A binder for this site had to cover exposed hydrophobic side chains while also accommodating the charged ones around them. The target, a SUF system NifU family Fe-S cluster assembly protein from Chloroflexota, presented phenylalanine, proline and valine among lysines, arginines and acidic residues. Every structure and outcome described here was computed, and none came from an assay.

Target sequence: MSSNSELQFDGIYDDLIMDHYRNPRNRNPISKPHIEHSDWNPFCGDEVSVTIGINKYDRISGICVVAEGCSILQASASIMSVLLSDQKIADVLAFFEDFKYMMDTSCLSSSTEVSPEIAALRTIRKYPVRVKCVMLPWVTIRDAVKSYLS

Starting minibinder, 89 residues: DLDEAAGVVLYFVAQTDDDEEALREANAILRAAGLRVRYSRREIRRLRRRLERARRERRAGAAERADRFFARHPAARRHFERIWSRYLD

Co-folded model of the target and the binder:
Amino acid sequence: MSSNSELQFDGIYDDLIMDHYRNPRNRNPISKPHIEHSDWNPFCGDEVSVTIGINKYDRISGICVVAEGCSILQASASIMSVLLSDQKIADVLAFFEDFKYMMDTSCLSSSTEVSPEIAALRTIRKYPVRVKCVMLPWVTIRDAVKSYLS
Amino acid sequence: DLDEAAGVVLYFVAQTDDDEEALREANAILRAAGLRVRYSRREIRRLRRRLERARRERRAGAAERADRFFARHPAARRHFERIWSRYLD
């Protein structure tokens, strides 16, 4: 799902972003999820809903992320769902802090190792107000997990 | 132009409940862009009321207008980059 305005946005996205936008992962509903949470960006109206299943080993056994909004939001939600699959629920908050740091920092040394997914999402820094679209799924899941662990 | 600047101002109004912060940061961006126009506290409050009333409605083109603003005003973009970490989450 895309709009003409999103396709006209300066033209060139990273190949991974385009793939996740056109082929979103983890959209299948979770039966009896342990976590349900949603959030929205009041600036542009982007919305995200997450549902998470947790197994007996306290790992994410299923994740469904539904995003309504621009292509950047949808790609970020899809990427996040892949990166967090099978993670321990207790590690999600630290994962979020590392992700936030990677999006925040303006210059990474050549020796800093980032996954292709993180590198792709960092290309959105070219459009500074759009970084909020990248962050929204991650903030949503941070808040969902905080609530669950409290 | 003024339409593009409004996209940036709305960004700050959406990021914080503190009208003085939104006012300060929005006008700092306009100053960094070399613009003489400034928002007033009353205009910030008016924008906040509109934002709160229309929470469930999308604002067509605000992000696109803000993108064009920063493309046209590199000094404002550099200023925004120095402060944006406060608004990532």

In the starting model, binder helices 1 and 5 surrounded target Phe43, helices 5 and 6 covered target Pro128 and Val129, and the binder's tail reached target Lys100. A script chose the mutations. Each step was compared with the reference, the leading design at that point.

## Step 1: Leu88→Lys

For Leu88→Lys, the takeaway was a large drop in predicted binding. Leu88, in the binder's tail, had rested against target Lys100 and Asp104, and the variant could not be placed reliably. Lysine might have paired with Asp104, but the leucine's branched hydrocarbon probably mattered more. The mutation was dropped.

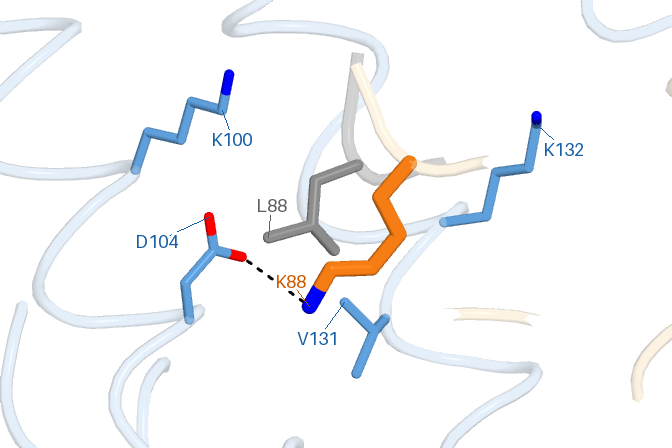
Leu88→Lys near target Lys100, Asp104, Val131 and Lys132, with the old side chain gray, the new one orange and target residues blue. Throughout, dashed lines are the polar contacts of just the one model drawn; the text counts only contacts that most of the models share.

## Step 2: Phe70→Trp and Leu88→Ala

The model said that Phe70→Trp with Leu88→Ala greatly weakened the interface, leaving its geometry uncertain. Binder Phe70, in helix 5, had covered target Pro128 and Val129. A larger ring could have crowded that patch, while alanine removed most of the tail leucine's surface. The effects could not be separated, and neither mutation was kept.

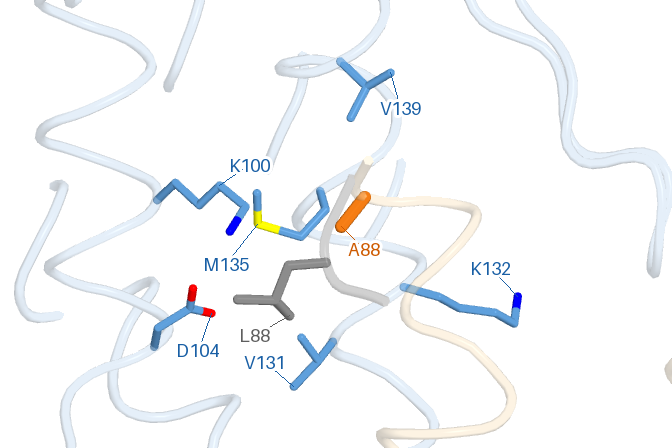
Leu88→Ala near target Lys100, Asp104, Val131 and Met135.

## Step 3: Trp84→Gln

When Trp84→Gln was introduced, the predicted complex was about as tight as before. In helix 6, the tryptophan had hydrogen-bonded to target Asp104 and lain against Arg125, Pro128 and Val131. Glutamine instead bonded to target Thr105 and the Pro128 backbone, and binder Glu81 engaged target Thr105 and Ser106. Binder Phe70 lost target Pro128, and binder Arg77 lost its bond to the Arg125 backbone. New polar contacts apparently offset the losses, and the reference stayed unchanged.

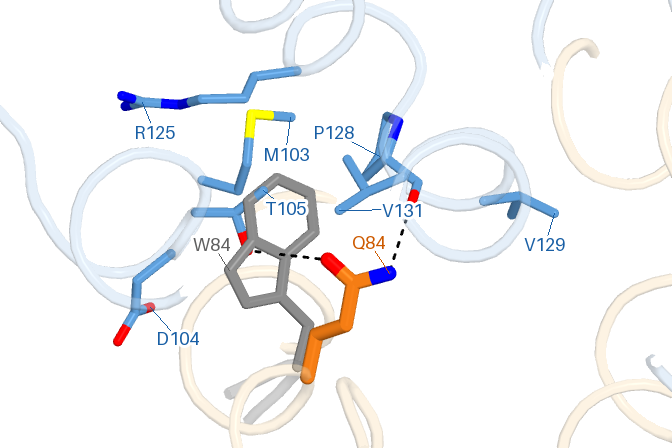
Trp84→Gln among target Asp104, Thr105, Arg125, Pro128 and Val131.

## Step 4: Arg59→Lys

Introduced into helix 4, Arg59→Lys was a setback for predicted binding. The arginine had only grazed target Pro42, Phe43 and Cys44, and lysine grazed Cys44 alone. Arginine's broad, flat tip may have suited this loop better, though such faint contacts explained little. Arg59 stayed.

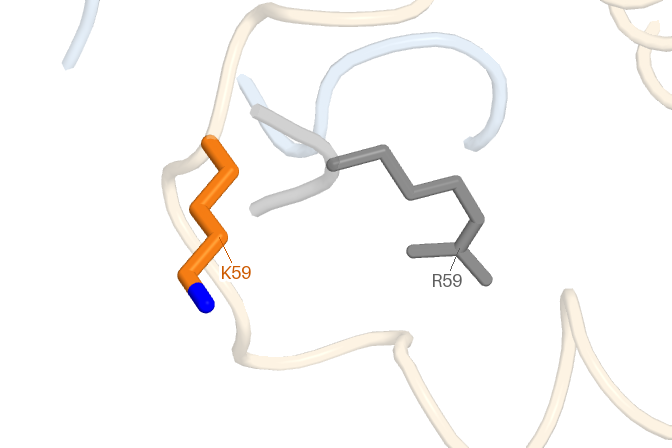
Arg59→Lys, with the old binder laid onto the new pose.

## Step 5: Phe80→Trp

With Phe80→Trp, the complex was expected to be far less stable. Binder Phe80, in helix 6, had sat against target Pro128 and Val129, nonpolar partners well suited to a phenyl ring. No dependable arrangement emerged with tryptophan, perhaps because its fused rings fitted poorly there. It was discarded.

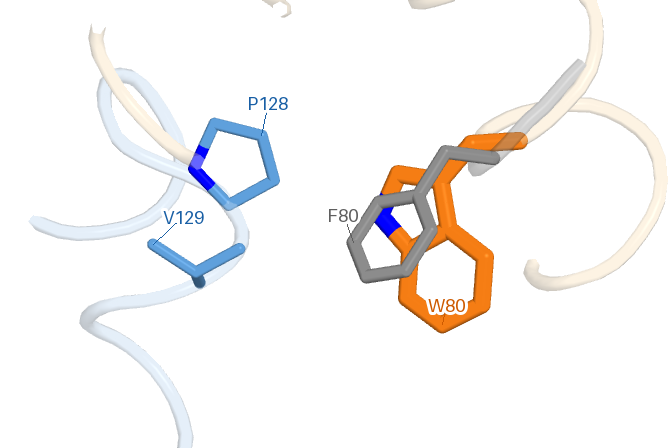
Phe80→Trp by target Pro128 and Val129, overlaid on the earlier pose.

## Step 6: Ala14→Ile and Tyr87→Glu

The variant with Ala14→Ile and Tyr87→Glu was predicted to bind far worse, and its position on the target was unresolved. Binder Ala14, in helix 1, had touched target Pro42 and Phe43, while Tyr87, in helix 6, had bonded through its backbone to target Lys132. Glutamate could in principle keep that bond, so the lost ring or crowding by isoleucine were possible causes. Both mutations were dropped.

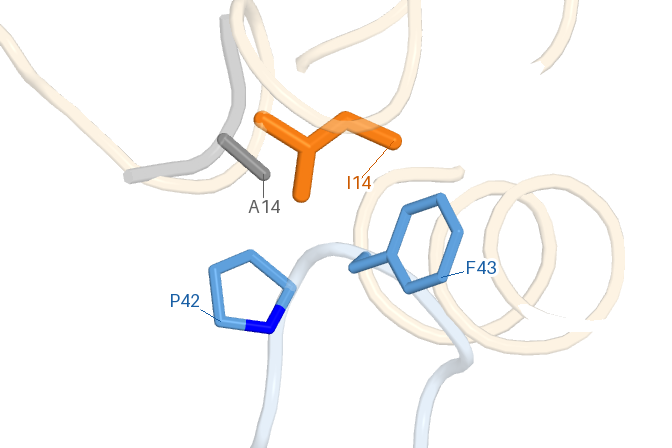
Ala14→Ile by target Pro42 and Phe43, overlaid on the earlier pose.

## Step 7: Leu88→Asp

For Leu88→Asp, the upshot was much poorer predicted binding, with no trustworthy placement. Aspartate offered a charge complementary to target Lys100, but one that could repel Asp104. Since both charges had now fared badly at this tail position, its value likely lay in nonpolar contact. Leu88 remained.

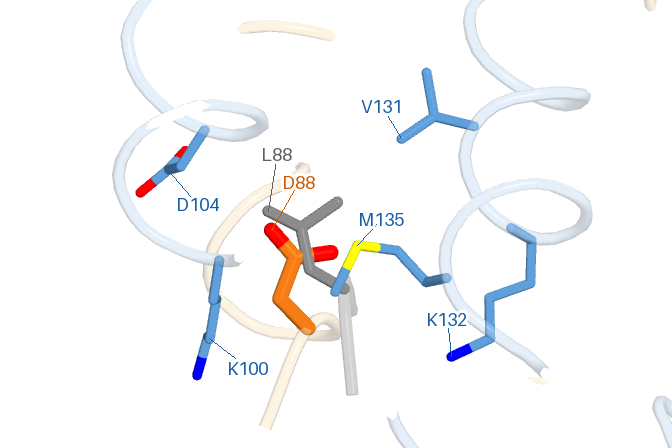
Leu88→Asp near target Lys100, Asp104 and Met135, overlaid on the earlier pose.

## Step 8: Phe80→Leu

According to the model, Phe80→Leu severely weakened the interface, and the binder found no convincing position. Leucine was still hydrophobic but lacked the flat face that had met target Pro128 and Val129. Together with the tryptophan result, this suggested a need for a particular size and shape. Phenylalanine was retained.

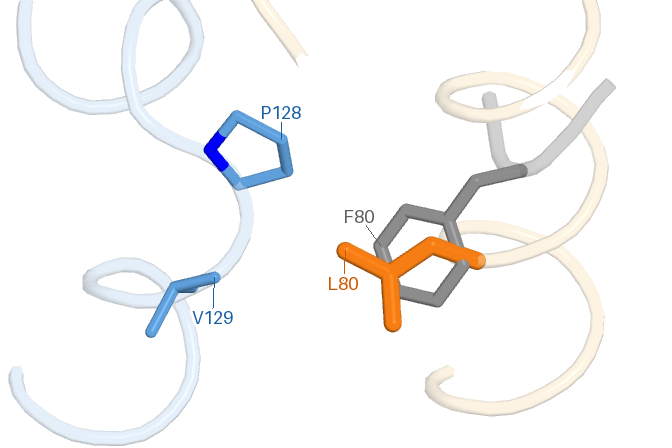
Phe80→Leu beside target Pro128 and Val129.

## Step 9: Leu51→Ile and Phe80→Glu

Once Leu51→Ile and Phe80→Glu were introduced, the predicted complex was far weaker and poorly defined. Binder Leu51, in helix 3, had only brushed target Pro42. A carboxylate against nonpolar target Pro128 and Val129 was the likelier problem, since burying an unpaired charge is costly, but neither mutation was tested alone. Neither was kept.

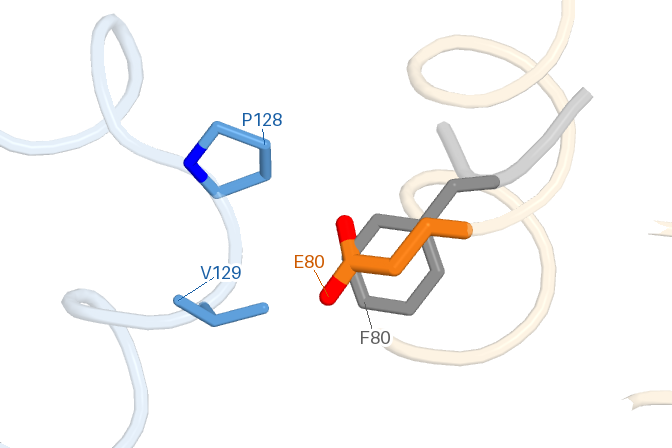
Phe80→Glu by target Pro128 and Val129, overlaid on the earlier pose.

## Step 10: Leu10→Trp

In helix 1, Leu10→Trp was a major setback for predicted binding. The leucine had formed part of the binder's pocket around target Phe43, and the variant gave no credible complex. Tryptophan may have filled space that the target's ring needed. It was dropped.

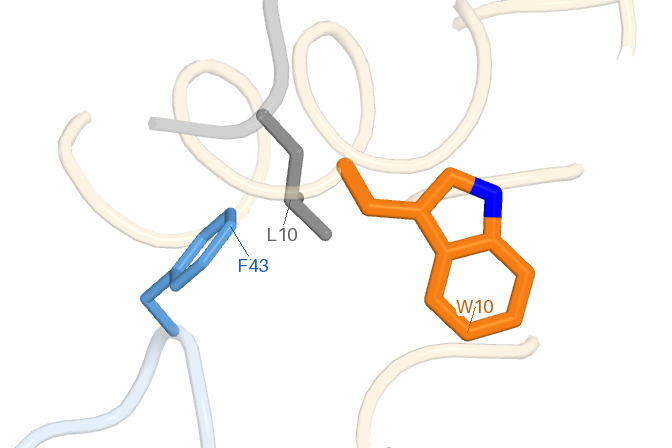
Leu10→Trp beside target Phe43.

## Step 11: Tyr11→Phe

With Tyr11→Phe, the complex was expected to be about as stable as before. This helix 1 ring kept target Phe43 and Val129 and added Lys132, suggesting that the hydroxyl was dispensable. Binder Leu88 gained target Val131, while binder Arg77 and Trp84 lost their hydrogen bonds to target Arg125 and Asp104, respectively. The reference did not change.

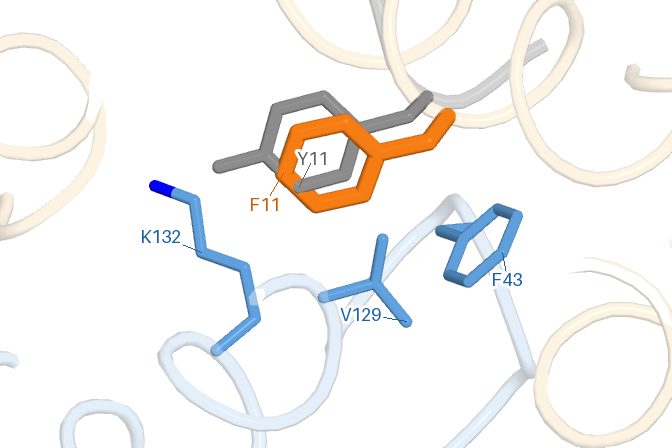
Tyr11→Phe among target Phe43, Val129 and Lys132.

## Step 12: Arg58→Lys and Phe80→Tyr

The variant carrying Arg58→Lys and Phe80→Tyr bound far worse in the prediction, which left its placement in doubt. Binder Arg58, in helix 4, had bonded to the backbones of target Gly45 and Glu68 and formed a salt bridge with Asp46, a network lysine would struggle to reproduce. Tyrosine added a polar group near target Pro128 and Val129. Either could have contributed, and both were discarded.

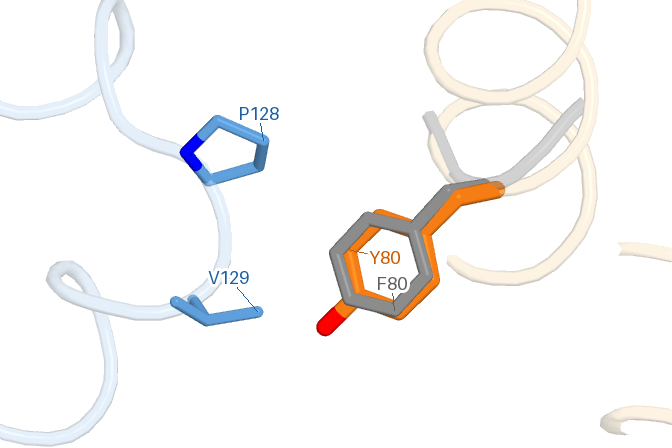
Phe80→Tyr by target Pro128 and Val129, overlaid on the earlier pose.

## Step 13: Arg56→Trp and Trp84→Gln

For Arg56→Trp with Trp84→Gln, the takeaway was improved predicted binding. In helix 4, Arg56 had made no lasting contact, and tryptophan only skimmed target Gly45 and Glu68. Binder Gln84 again bonded to target Thr105 and the Pro128 backbone, and binder Glu81 met both residues. Binder Phe70 and Arg77 lost the same contacts as in step 3.

Because Trp84→Gln alone had been neutral, the gain seemed to require Trp56, by itself or in combination, although its light contacts did not show why. This double mutant became the reference.

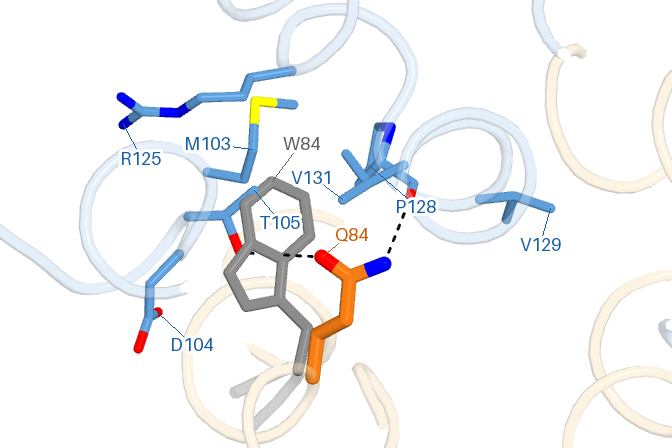
Trp84→Gln among target Asp104, Thr105, Arg125 and Pro128.

## Step 14: Glu57→Gly

The model said that Glu57→Gly strengthened the interface. The helix 4 glutamate had had no regular partner on the target, and glycine lay only at the edge of target Pro42 and Phe43. Elsewhere, binder Arg55 gained a salt bridge with target Glu47, binder Glu64 gained one with target Arg130, and binder Tyr11 reached target Lys132. Removing the side chain or loosening the backbone may have let neighboring segments settle. Gly57 joined Trp56 and Gln84 in the reference.

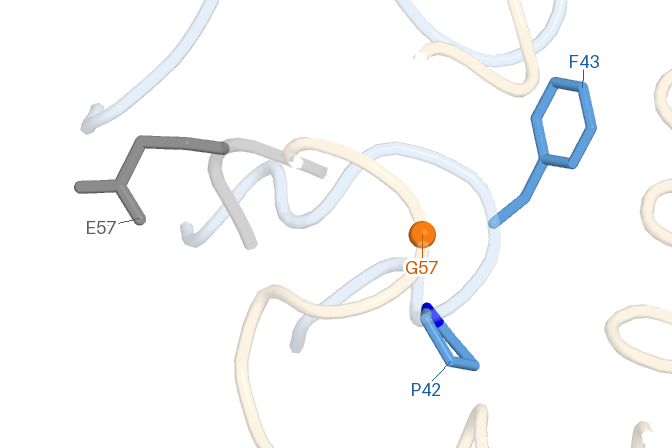
Glu57→Gly near target Pro42 and Phe43, with the old binder laid onto the new pose.

## Step 15: Tyr11→Trp and Ala63→Val

When Tyr11→Trp and Ala63→Val were introduced, the modelled complex was about as tight as the reference. Tryptophan kept tyrosine's contacts with target Phe43 and Lys132, and valine, in helix 5, kept Phe43 and added Arg130. However, Arg130 lost its salt bridge with binder Glu64 and its close packing with binder Asp67. The changes may have cancelled, and neither mutation was adopted.

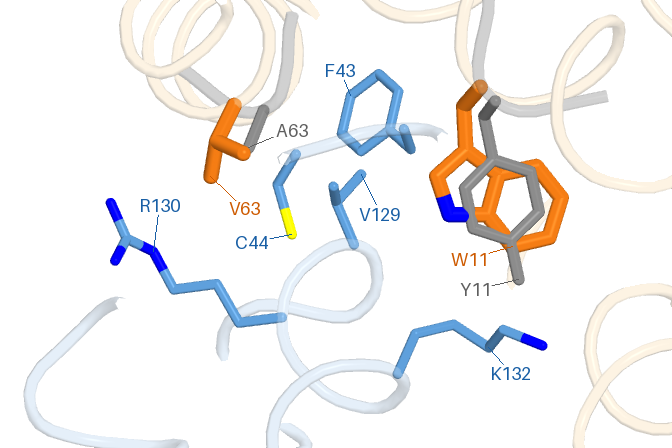
Tyr11→Trp and Ala63→Val near target Phe43, Val129, Arg130 and Lys132.

## Step 16: Gly7→His and Arg82→Ser

Together, Gly7→His and Arg82→Ser were a large setback for predicted binding. In helix 1, histidine only grazed target Phe43, as glycine had. In helix 6, serine lost arginine's faint contact with target Ser106. Binder Tyr11, Arg55 and Ala63 also lost target Lys132, Glu47 and Phe43, respectively. Histidine may have displaced its neighbors, but its role was not isolated. Both mutations were dropped.

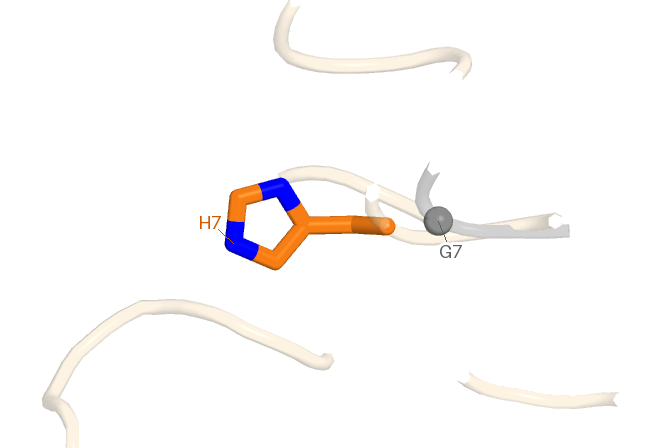
Close-up of Gly7→His in the binder.

## Step 17: Gly61→Glu

With Gly61→Glu, the complex was expected to be less stable. Neither residue, in the loop before helix 5, held on to the target. Binder Arg59 gained contacts with target Pro42, Phe43 and Cys44, but the salt bridges from binder Arg55 to target Glu47 and binder Glu64 to target Arg130 disappeared. Glycine may have permitted a turn that positioned those pairs, and it was retained.

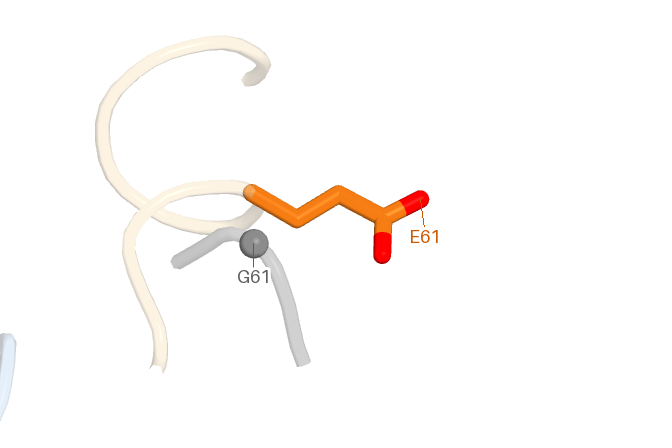
Close-up of Gly61→Glu in the binder.

## Step 18: Asp67→Glu and Arg82→Glu

The variant with Asp67→Glu and Arg82→Glu was predicted to bind worse. In helix 5, Glu67 kept aspartate's salt bridge with target Arg130 but no longer lay snugly against it. Glu82 lost the light touch on target Ser106, while binder Glu81 lost its packing against target Thr105 and binder Gln84 its hydrogen bond there. The charge reversal may have unsettled helix 6, though either mutation could have been responsible. Neither was kept.

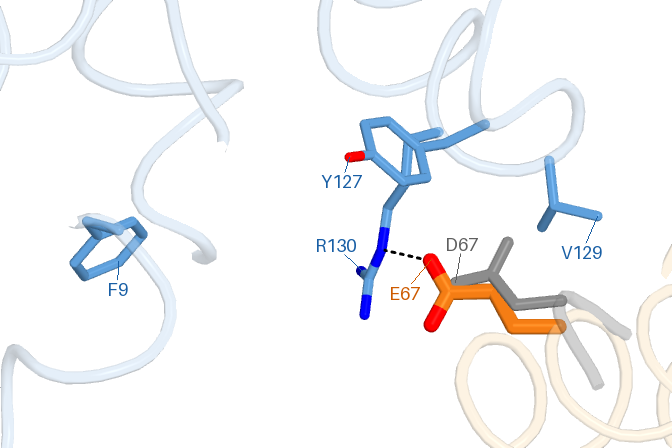
Asp67→Glu near target Tyr127, Val129 and Arg130.

## Step 19: Ala14→Phe and Phe80→Tyr

For Ala14→Phe with Phe80→Tyr, the upshot was poorer predicted binding. Binder Phe14 kept target Pro42 and Phe43 and added Asn41 and Lys132, while binder Tyr80 kept target Pro128 but lost Val129. Binder Tyr11 and Phe70 gained contacts with Pro128, yet binder Gln15 lost its bond to Lys132, and binder Glu81 its packing against Thr105 and Pro128. Tyrosine could evidently be accommodated at position 80 in this setting, but the pair seemed to disturb the surrounding fit. Both were dropped.

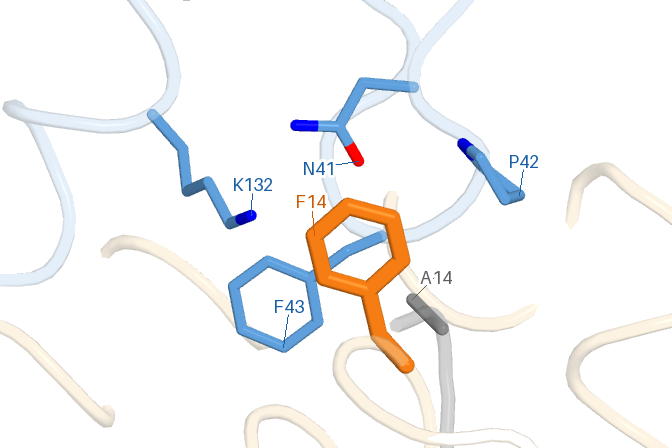
Ala14→Phe among target Asn41, Pro42, Phe43 and Lys132.

## The final design and the target's preferences

The best design overall came from step 14 and carried Arg56→Trp, Glu57→Gly and Trp84→Gln. It was predicted to bind far better than the start, with a confidently modelled interface.

Final sequence: DLDEAAGVVLYFVAQTDDDEEALREANAILRAAGLRVRYSRREIRRLRRRLERARWGRRAGAAERADRFFARHPAARRHFERIQSRYLD

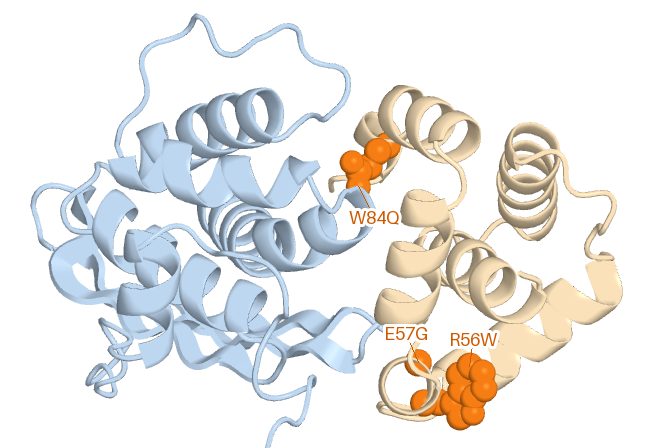
The final complex, with the target pale blue, the binder pale orange and side chains that differ from the start as orange spheres.

The predictions favored closely fitted nonpolar contacts. Target Phe43 was enclosed by binder Leu10, Tyr11, Ala14, Ala62 and Ala63. Position 11 accepted other aromatic rings, whereas tryptophan at 10 did poorly, as did paired mutations that enlarged 7 or 14. Target Pro128 and Val129 favored phenylalanine at binder position 80, with Ala66 and Phe70 also covering Val129. The tail favored leucine at 88, against target Lys100, Asp104 and Met135.

Around these contacts, the favored design used complementary polar groups: binder Arg55 with target Glu47 and Glu68, binder Glu64 and Asp67 with target Arg130, and binder Asp89 with target Lys100 and Arg142. Binder Gln15 bonded to target Lys132, binder Arg77 to the Lys126 backbone, and binder Glu81 and Gln84 to Thr105. Most of these were not tested individually.

Near helix 4, the predictions favored Trp56, Arg59 and glycines at 57 and 61, probably for indirect reasons. They argued most clearly against replacing Phe80, placing a charge at 88, or enlarging Leu10 to tryptophan beside target Phe43.